Nanobody designs against a gammaproteobacterial acylphosphatase

The target, acylphosphatase from Gammaproteobacteria: MKTSVNEKGRVVCCRCYVSGRVQGVFFRATSRREAERLGLTGYAKNLLDGRVEVVACGDAAAVEALREWLHQGPPSAQVTAVVCETLFGEEYRGFSIG

The starting nanobody, numbered sequentially along the chain: DVQLVESGGGSVQAGGSLRLSCAASGRTDSIDVVAWFRQAPGKEREFVVAIDLDDDDNSYADSVKGRFTISVDNAKDTVYLQMNSLKPEDTAVYYCAANSGFGLGPDEYKYWGLGTQVTVSS

Computed backbone of the complex, before any changes:
Amino acid sequence: MKTSVNEKGRVVCCRCYVSGRVQGVFFRATSRREAERLGLTGYAKNLLDGRVEVVACGDAAAVEALREWLHQGPPSAQVTAVVCETLFGEEYRGFSIG
Amino acid sequence: DVQLVESGGGSVQAGGSLRLSCAASGRTDSIDVVAWFRQAPGKEREFVVAIDLDDDDNSYADSVKGRFTISVDNAKDTVYLQMNSLKPEDTAVYYCAANSGFGLGPDEYKYWGLGTQVTVSS
Repeated sequence: MKTSVNEKGRVVCCRCYVSGRVQGVFFRATSRREAERLGLTGYAKNLLDGRVEVVACGDAAAVEALREWLHQGPPSAQVTAVVCETLFGEEYRGFSIG
Repeated sequence: DVQLVESGGGSVQAGGSLRLSCAASGRTDSIDVVAWFRQAPGKEREFVVAIDLDDDDNSYADSVKGRFTISVDNAKDTVYLQMNSLKPEDTAVYYCAANSGFGLGPDEYKYWGLGTQVTVSS
């Protein structure tokens, strides 16, 4: 993830790909819960290759906090990598599981 | 407190199907996950499947993937386990359990039903 933090309250977005033993351990459900706690919008989605894709938008500090949490994940997850990229022009209502 | 009552167990020939139900009552609004565990004679209780009541997120043990499907009714008070292509090694007492968190180990589950017997003969 990268955040483009220029001003307090500016909305930033990232897309993160989470690798490891990350599907079938409630990664998407706990990502939604964590994102909602942080006031973030976006989604979490299981990919066919076994990764979880997480897109999060909101306050730069909140996005960074979610990115850090993704390295831990839910209790049963074994995260081996989190690779993030900055997104531009994305808007979401709420945080969904796809 | 939460009460869990299993039903739907019975005897079936290998290759057959059974559908288990878990009726939840009481203060279920604090429950995040409902799971099925099973215990065969002489073995430890093992995880079978779990579902997050608020989302469509779920978890399956590798030994049952593709054969078992967990679901929840619209009222969120009954969880179902559809078991297809049953094998003799699926023979066990099946327990419904509930957790106020997202762990998958049996020690994470505070509420348990009394279990329902599933017997699969060859």

All structures and binding changes described here are computed predictions, not laboratory observations.

1. Should I expect F102L to leave binding to the target intact, or change it? Change it, and much for the worse, the model predicts. The comparison is with the parent sequence, meaning the best design so far, which here is the starting nanobody. The binder's F102, in the CDR3 loop, rests against the target's F26, T30 and R33. With leucine there, the complex cannot be modelled with confidence. Leucine is also hydrophobic, but it lacks the flat ring that can lie against a phenylalanine or an arginine, and that is probably what this spot needs.

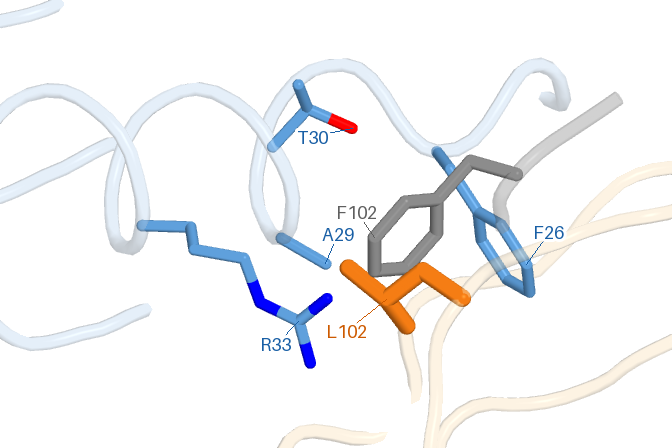
The binder's F102L swap is shown beside target residues F26, A29, T30 and R33, with the old side chain gray, the new one orange and the target's residues blue. These views use one predicted model apiece and draw its polar contacts as dashes; the description keeps to bonds found in a majority of the models.

2. With D32L, is binding to the target tightened or loosened? Loosened a great deal, by the look of the prediction. In the parent, D32 of CDR1 forms a salt bridge with R33 on the target's helix. The candidate has no reliable placement on the target. Leucine cannot pair with a positive charge, so the result suggests that this bridge is an important anchor.

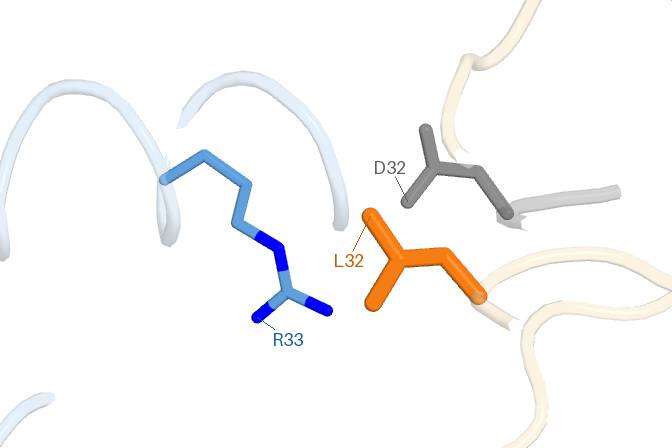
D32L is shown next to the target's R33.

3. True or false: relative to the parent sequence, D52F/N58T would favor binding to the target. False; it is predicted to disfavor binding strongly. Both swaps are in CDR2, where D52 packs against the target's F26 and A29, while N58 only grazes its G24 and F26. The model finds no convincing arrangement for this candidate. A phenyl ring may be too bulky for the space that aspartate occupies, but this pair alone cannot show which swap is responsible.

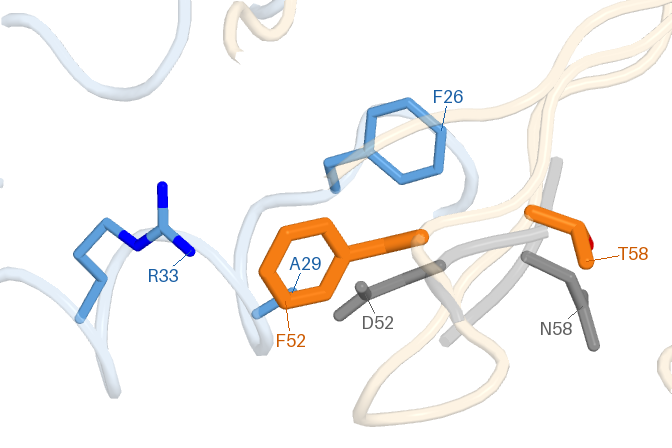
D52F/N58T is shown with the target's F26, A29 and R33.

4. Does D55R/D57Q favor binding or disfavor it? Disfavors it heavily, according to the model. In the parent's CDR2, D55 forms a salt bridge with the target's R32 and touches its I97. The binder's D57 pairs with the target's R28, hydrogen-bonds to the backbone of R28 and A29, and packs against both of them and F26. The candidate's position on the target is uncertain. Reversing one negative charge and removing another probably suits this arginine-rich helix poorly, though the two effects cannot be separated.

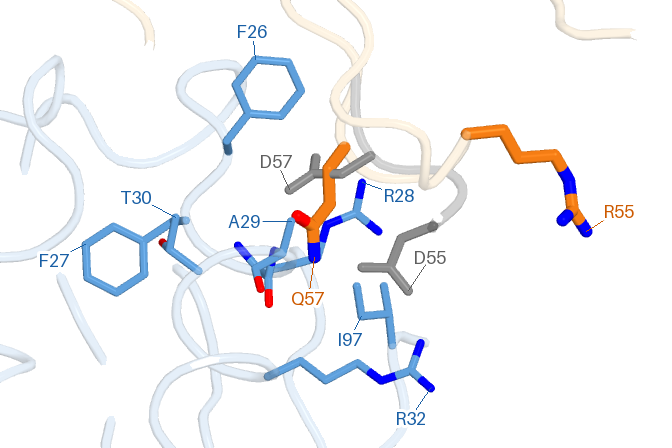
The D55R/D57Q candidate is laid onto the parent's pose, with the target's F26, F27, R28, A29, T30, R32 and I97 drawn.

5. Does the D52Y variant bind the target more tightly than the parent sequence? No; predicted binding is weaker. Tyrosine replaces the short aspartate that sits against the target's F26 and A29, and no dependable binding pose emerges. An aromatic ring might seem a natural partner for F26, but it needs room to stack, and this position appears to offer too little.

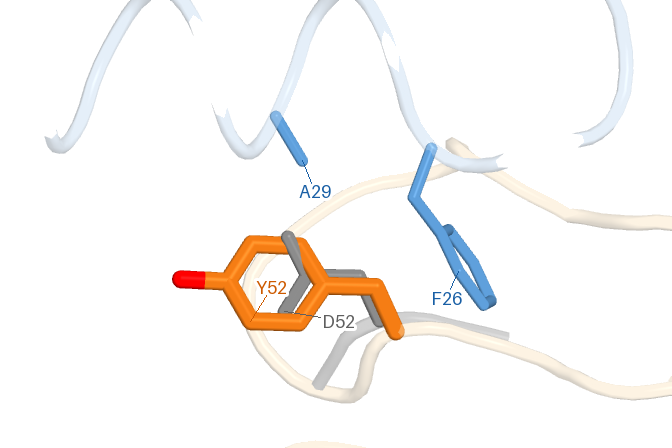
D52Y is shown beside the target's F26 and A29.

6. Should I expect D54L to leave binding intact, or change it? Change it for the worse, as modelled. The binder's D54, in CDR2, has only glancing contact with the target's R32 and R33, and leucine keeps just a light touch on R32. Such slight contacts explain little. Charges attract over a distance, however, so an aspartate near these arginines may help even without a steady salt bridge.

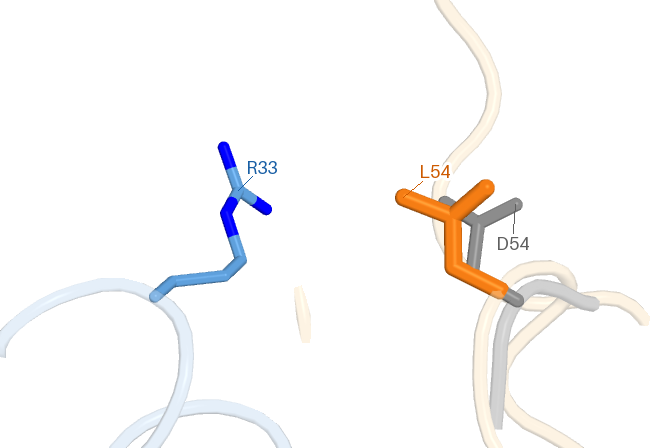
D54L is shown near the target's R33.

7. With D52R, is binding tightened or loosened? Sharply loosened, the calculation suggests. The parent's D52 fits against the target's F26 and A29, whereas the arginine candidate cannot be placed with any assurance. Like phenylalanine and tyrosine, arginine is much larger than aspartate, so crowding is a plausible common cause. It also brings a positive charge toward a helix that already carries several.

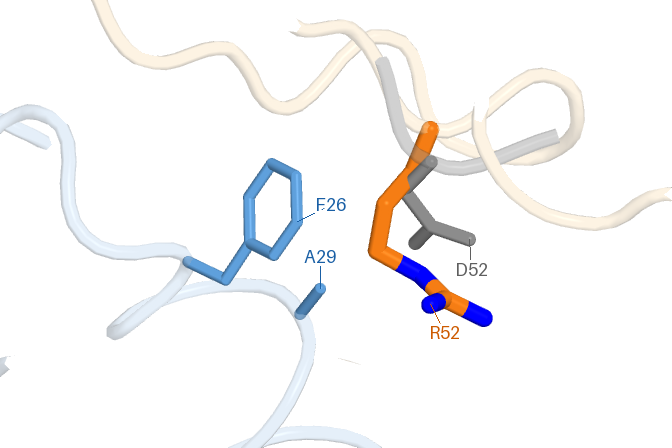
D52R is shown with the target's F26 and A29.

8. True or false: relative to the parent sequence, F102W would favor binding. True, as predicted by the model. Tryptophan keeps the contacts that phenylalanine makes with the target's F26, T30 and R33, and the binder's D55 now also packs against the target's A29. The broader ring system probably covers this patch more fully and offers a larger face to the arginine. That reading also fits the loss seen with leucine. F102W is carried forward into the parent.

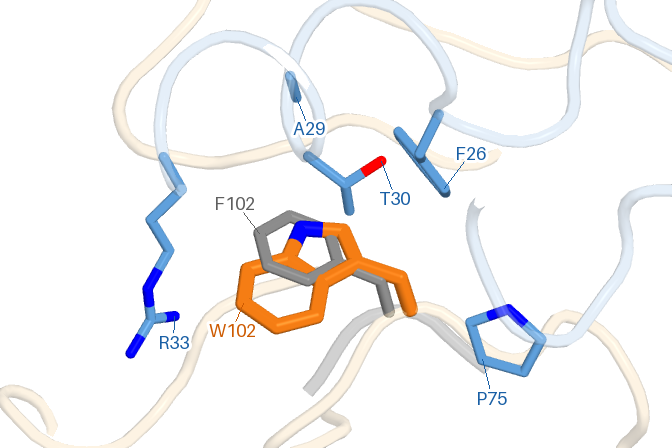
F102W is shown among the target's F26, A29, T30, R33 and P75.

9. Does G101S favor binding or disfavor it? It is predicted to disfavor it greatly. The binder's G101, next to W102 in CDR3, makes no lasting contact with the target, yet the serine candidate has no trustworthy pose. The contacts do not explain this. Glycine permits backbone shapes that other residues adopt less readily, so in this parent the swap may disturb the loop that presents the tryptophan.

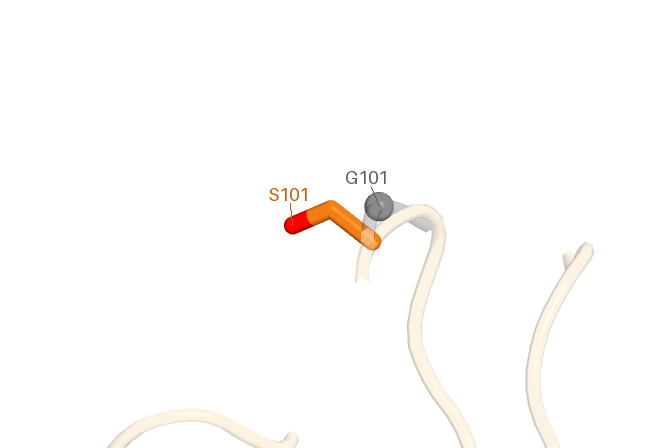
The G101S candidate is laid onto the parent's pose, with no target residue near enough to be drawn.

10. Does the D52A variant bind more tightly than the parent sequence? Yes, its predicted binding is tighter. Aspartate packs against the target's F26 and A29, while alanine touches only F26, and the binder's W102 gains a contact with A29. The aspartate has no salt bridge here, so replacing it may remove a poorly compensated charge from a nonpolar spot and let the surfaces settle together. A shortage of room would also account for the results with larger side chains. The parent now carries D52A and F102W.

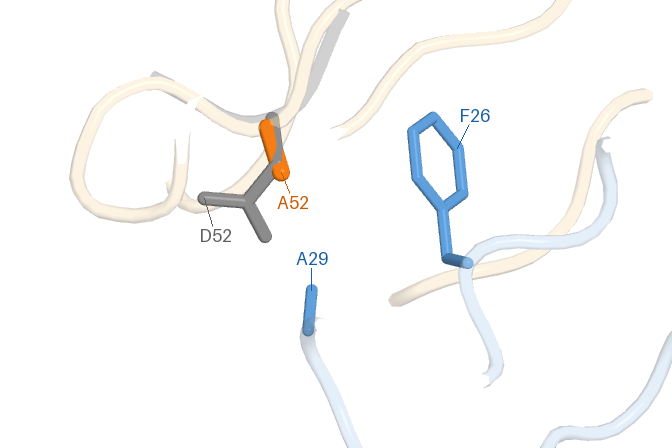
D52A is shown next to the target's F26 and A29.

11. Should I expect S100N/G101S to leave binding intact, or change it? Change it for the better, the model says. Neither CDR3 position has a steady target contact in the parent. Afterwards N100 still has none, and S101 merely brushes the target's P75, which hardly explains the gain. G101S alone fares badly in candidate 9, but here it has both a new neighbor and a parent with A52. Its effect seems to depend on context, perhaps through loop shape, and neither swap can take the credit alone. Both join the parent.

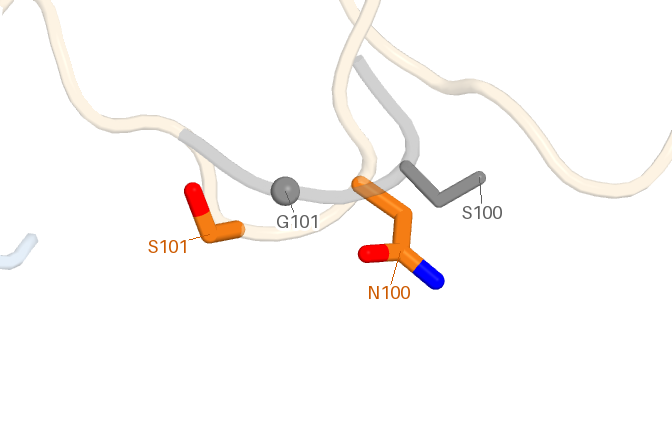
S100N/G101S is shown, with no target residue close enough to appear.

12. With N58T/W102L, is binding tightened or loosened? Greatly loosened, going by the prediction. At binder position 58, threonine skims the target's G24, F26 and R28 just as asparagine does. At 102, leucine keeps the contacts with the target's F26, A29, T30 and R33 but does not reach P75, which tryptophan now touches. Elsewhere the binder loses A50's packing on F26, a salt bridge that D54 now makes with R33, and L104's backbone hydrogen bond to S76. These changes cast suspicion on W102L, though the pair does not isolate it.

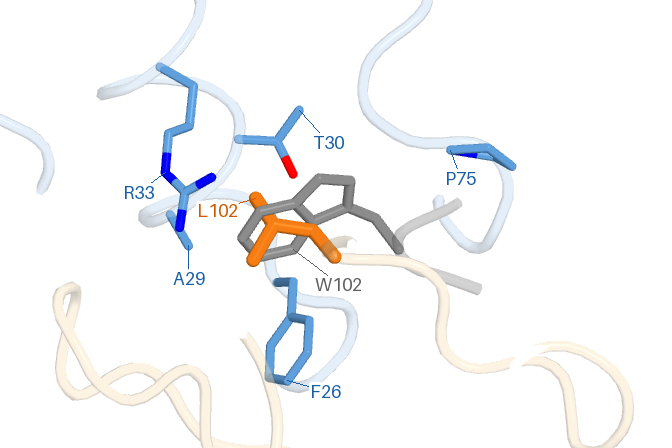
The W102L swap is shown with the target's F26, A29, T30, R33 and P75.

13. True or false: relative to the parent sequence, D57T would favor binding. False; the model expects it to disfavor binding severely. The binder's D57 sits at the start of the target's helix, where it pairs with R28, hydrogen-bonds to the backbone of R28 and A29, and also packs against F26. With threonine, the model settles on no clear pose. The first turn of a helix exposes backbone NH groups that suit a carboxylate well. A neutral side chain probably cannot satisfy both those groups and the arginine, which also fits the result for the earlier candidate containing D57Q.

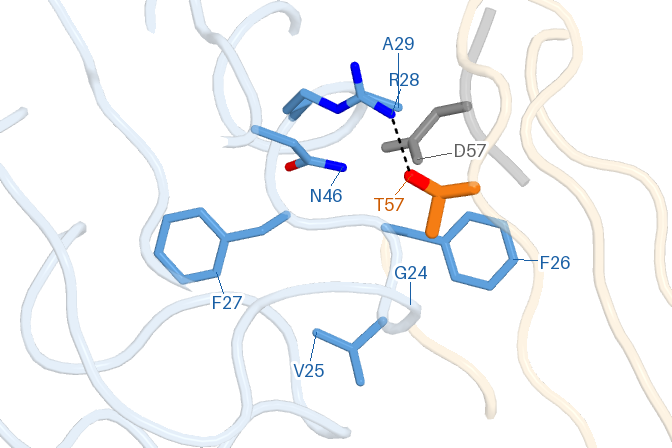
D57T is shown with the target's G24, V25, F26, F27, R28, A29 and N46.

14. Does W102L/L104V favor binding or disfavor it? Disfavors it by a wide margin, in the model. In the parent's CDR3, W102 spans the target's F26, A29, T30, R33 and P75. The binder's L104 packs against the target's V25, F26 and S76 and makes a backbone hydrogen bond to S76. With both side chains made smaller, the predicted complex is unreliable. Thinner hydrophobic cover around F26 is a likely reason, but the share due to L104V is unknown.

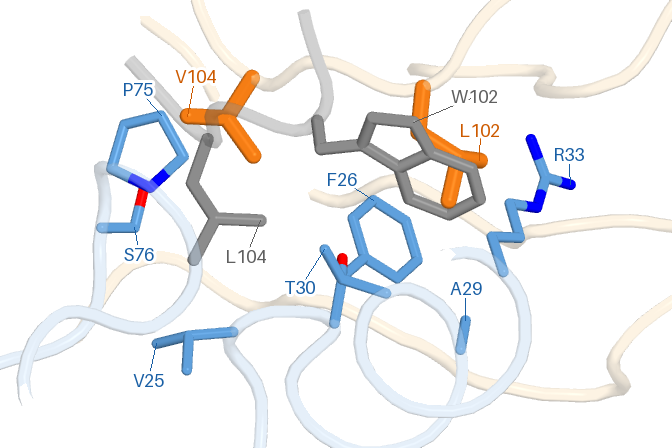
W102L/L104V is shown with the target's V25, F26, A29, T30, R33, P75 and S76.

15. Does the N58T variant bind more tightly than the parent sequence? No, predicted binding is essentially unchanged. The binder's N58 lightly touches the target's G24, F26 and R28, and threonine retains the faint contacts with G24 and F26. This peripheral position seems to accept either small polar residue, which suggests that the losses in candidates 3 and 12 come mainly from the accompanying swaps. The parent keeps N58.

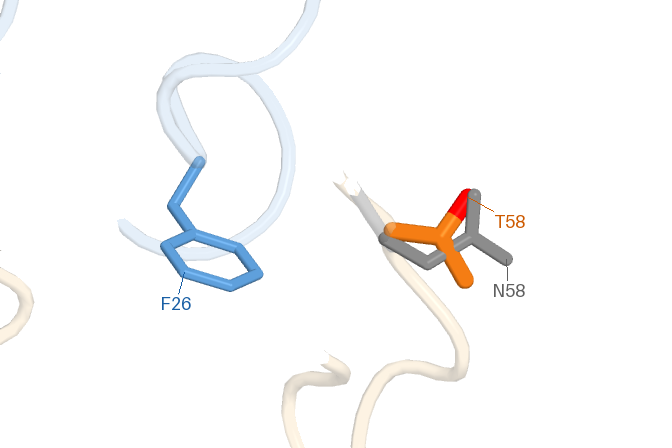
N58T is shown near the target's F26.

16. Should I expect W102L to leave binding intact, or change it? Change it, with a large predicted loss. Leucine still meets the target's F26, A29, T30 and R33 but falls short of P75. As in candidate 12, the binder also gives up A50's packing on F26, D54's salt bridge with R33 and L104's backbone hydrogen bond to S76. This swap is therefore enough to produce those losses without N58T. The tryptophan appears to brace neighboring parts of the interface as well as making its own contacts.

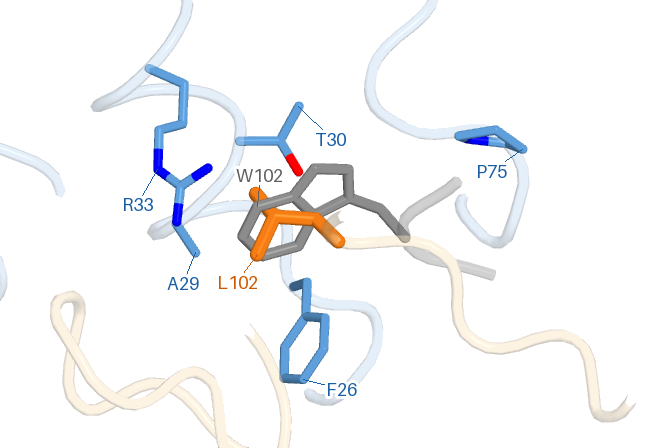
W102L is shown amid the target's F26, A29, T30, R33 and P75.

17. With W102I, is binding tightened or loosened? Loosened drastically, by the model's estimate. Tryptophan stretches from the target's F26 and helix to its P75, while the isoleucine candidate yields no credible pose. Isoleucine is as hydrophobic as leucine but is branched closer to the backbone, and it likewise has no ring. The swaps at this position suggest that the patch needs a broad aromatic surface.

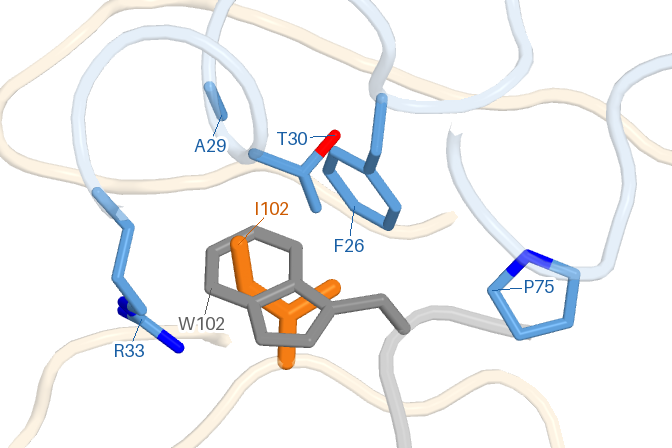
W102I is shown against the target's F26, A29, T30, R33 and P75.

18. True or false: relative to the parent sequence, A52D/D54E would favor binding. False; it is computed to disfavor binding strongly. In the parent, A52 packs against the target's F26 and D54 forms a salt bridge with its R33. How the candidate would dock is left unresolved. A52D undoes a swap predicted to help, so it probably contributes. Glutamate keeps the charge at 54 but is longer and may fit the bridge less well, although its effect is not tested alone.

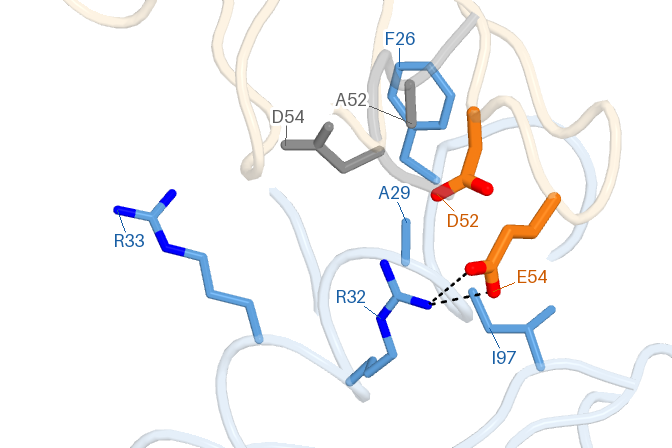
A52D/D54E is shown with the target's F26, A29, R32, R33 and I97.

The best design overall is candidate 11, which carries D52A/S100N/G101S/F102W. It is predicted to bind far better than the starting nanobody, and its modelled interface has moderate confidence.

Its sequence: DVQLVESGGGSVQAGGSLRLSCAASGRTDSIDVVAWFRQAPGKEREFVVAIALDDDDNSYADSVKGRFTISVDNAKDTVYLQMNSLKPEDTAVYYCAANNSWGLGPDEYKYWGLGTQVTVSS

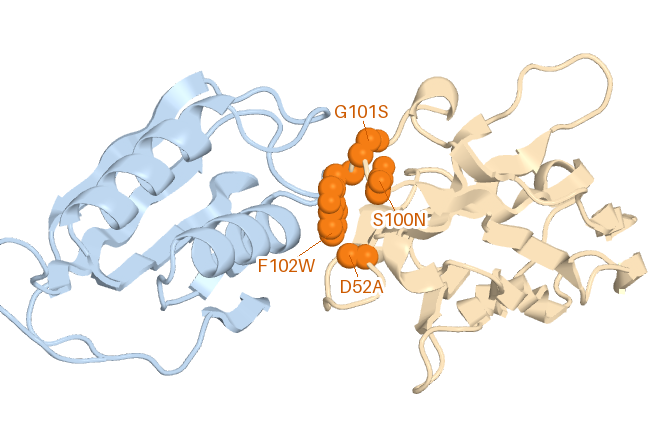
The whole final complex is shown with the target pale blue, the binder pale orange and the side chains that differ from the start as orange spheres.

What does this target want from a binder? The predictions favor close nonpolar packing around the target's F26, supplied here by the binder's V33, A50, A52, W102 and L104. Binder position 102 does best with a large aromatic side chain, tryptophan ahead of phenylalanine, while leucine and isoleucine fare far worse. Position 52 does best with a small, uncharged one, and bulky or charged residues are best avoided there.

Along the target's helix, the predictions favor negative charge facing the arginines. The binder's D32 and D54 pair with R33, D55 with R32 and R33, and D57 with R28 and the nearby backbone. Neutral replacements at 32, 54 and 57 each weaken predicted binding, while D55 is changed only as part of a pair. At the edge, the binder's S59 hydrogen-bonds to the backbone of the target's G24, its D56 makes a backbone hydrogen bond to R28, and position 58 tolerates asparagine or threonine. The binder's N100 and S101 are best kept together: they hardly touch the target, and the predictions support them only as a pair, in a design that already has A52 and W102.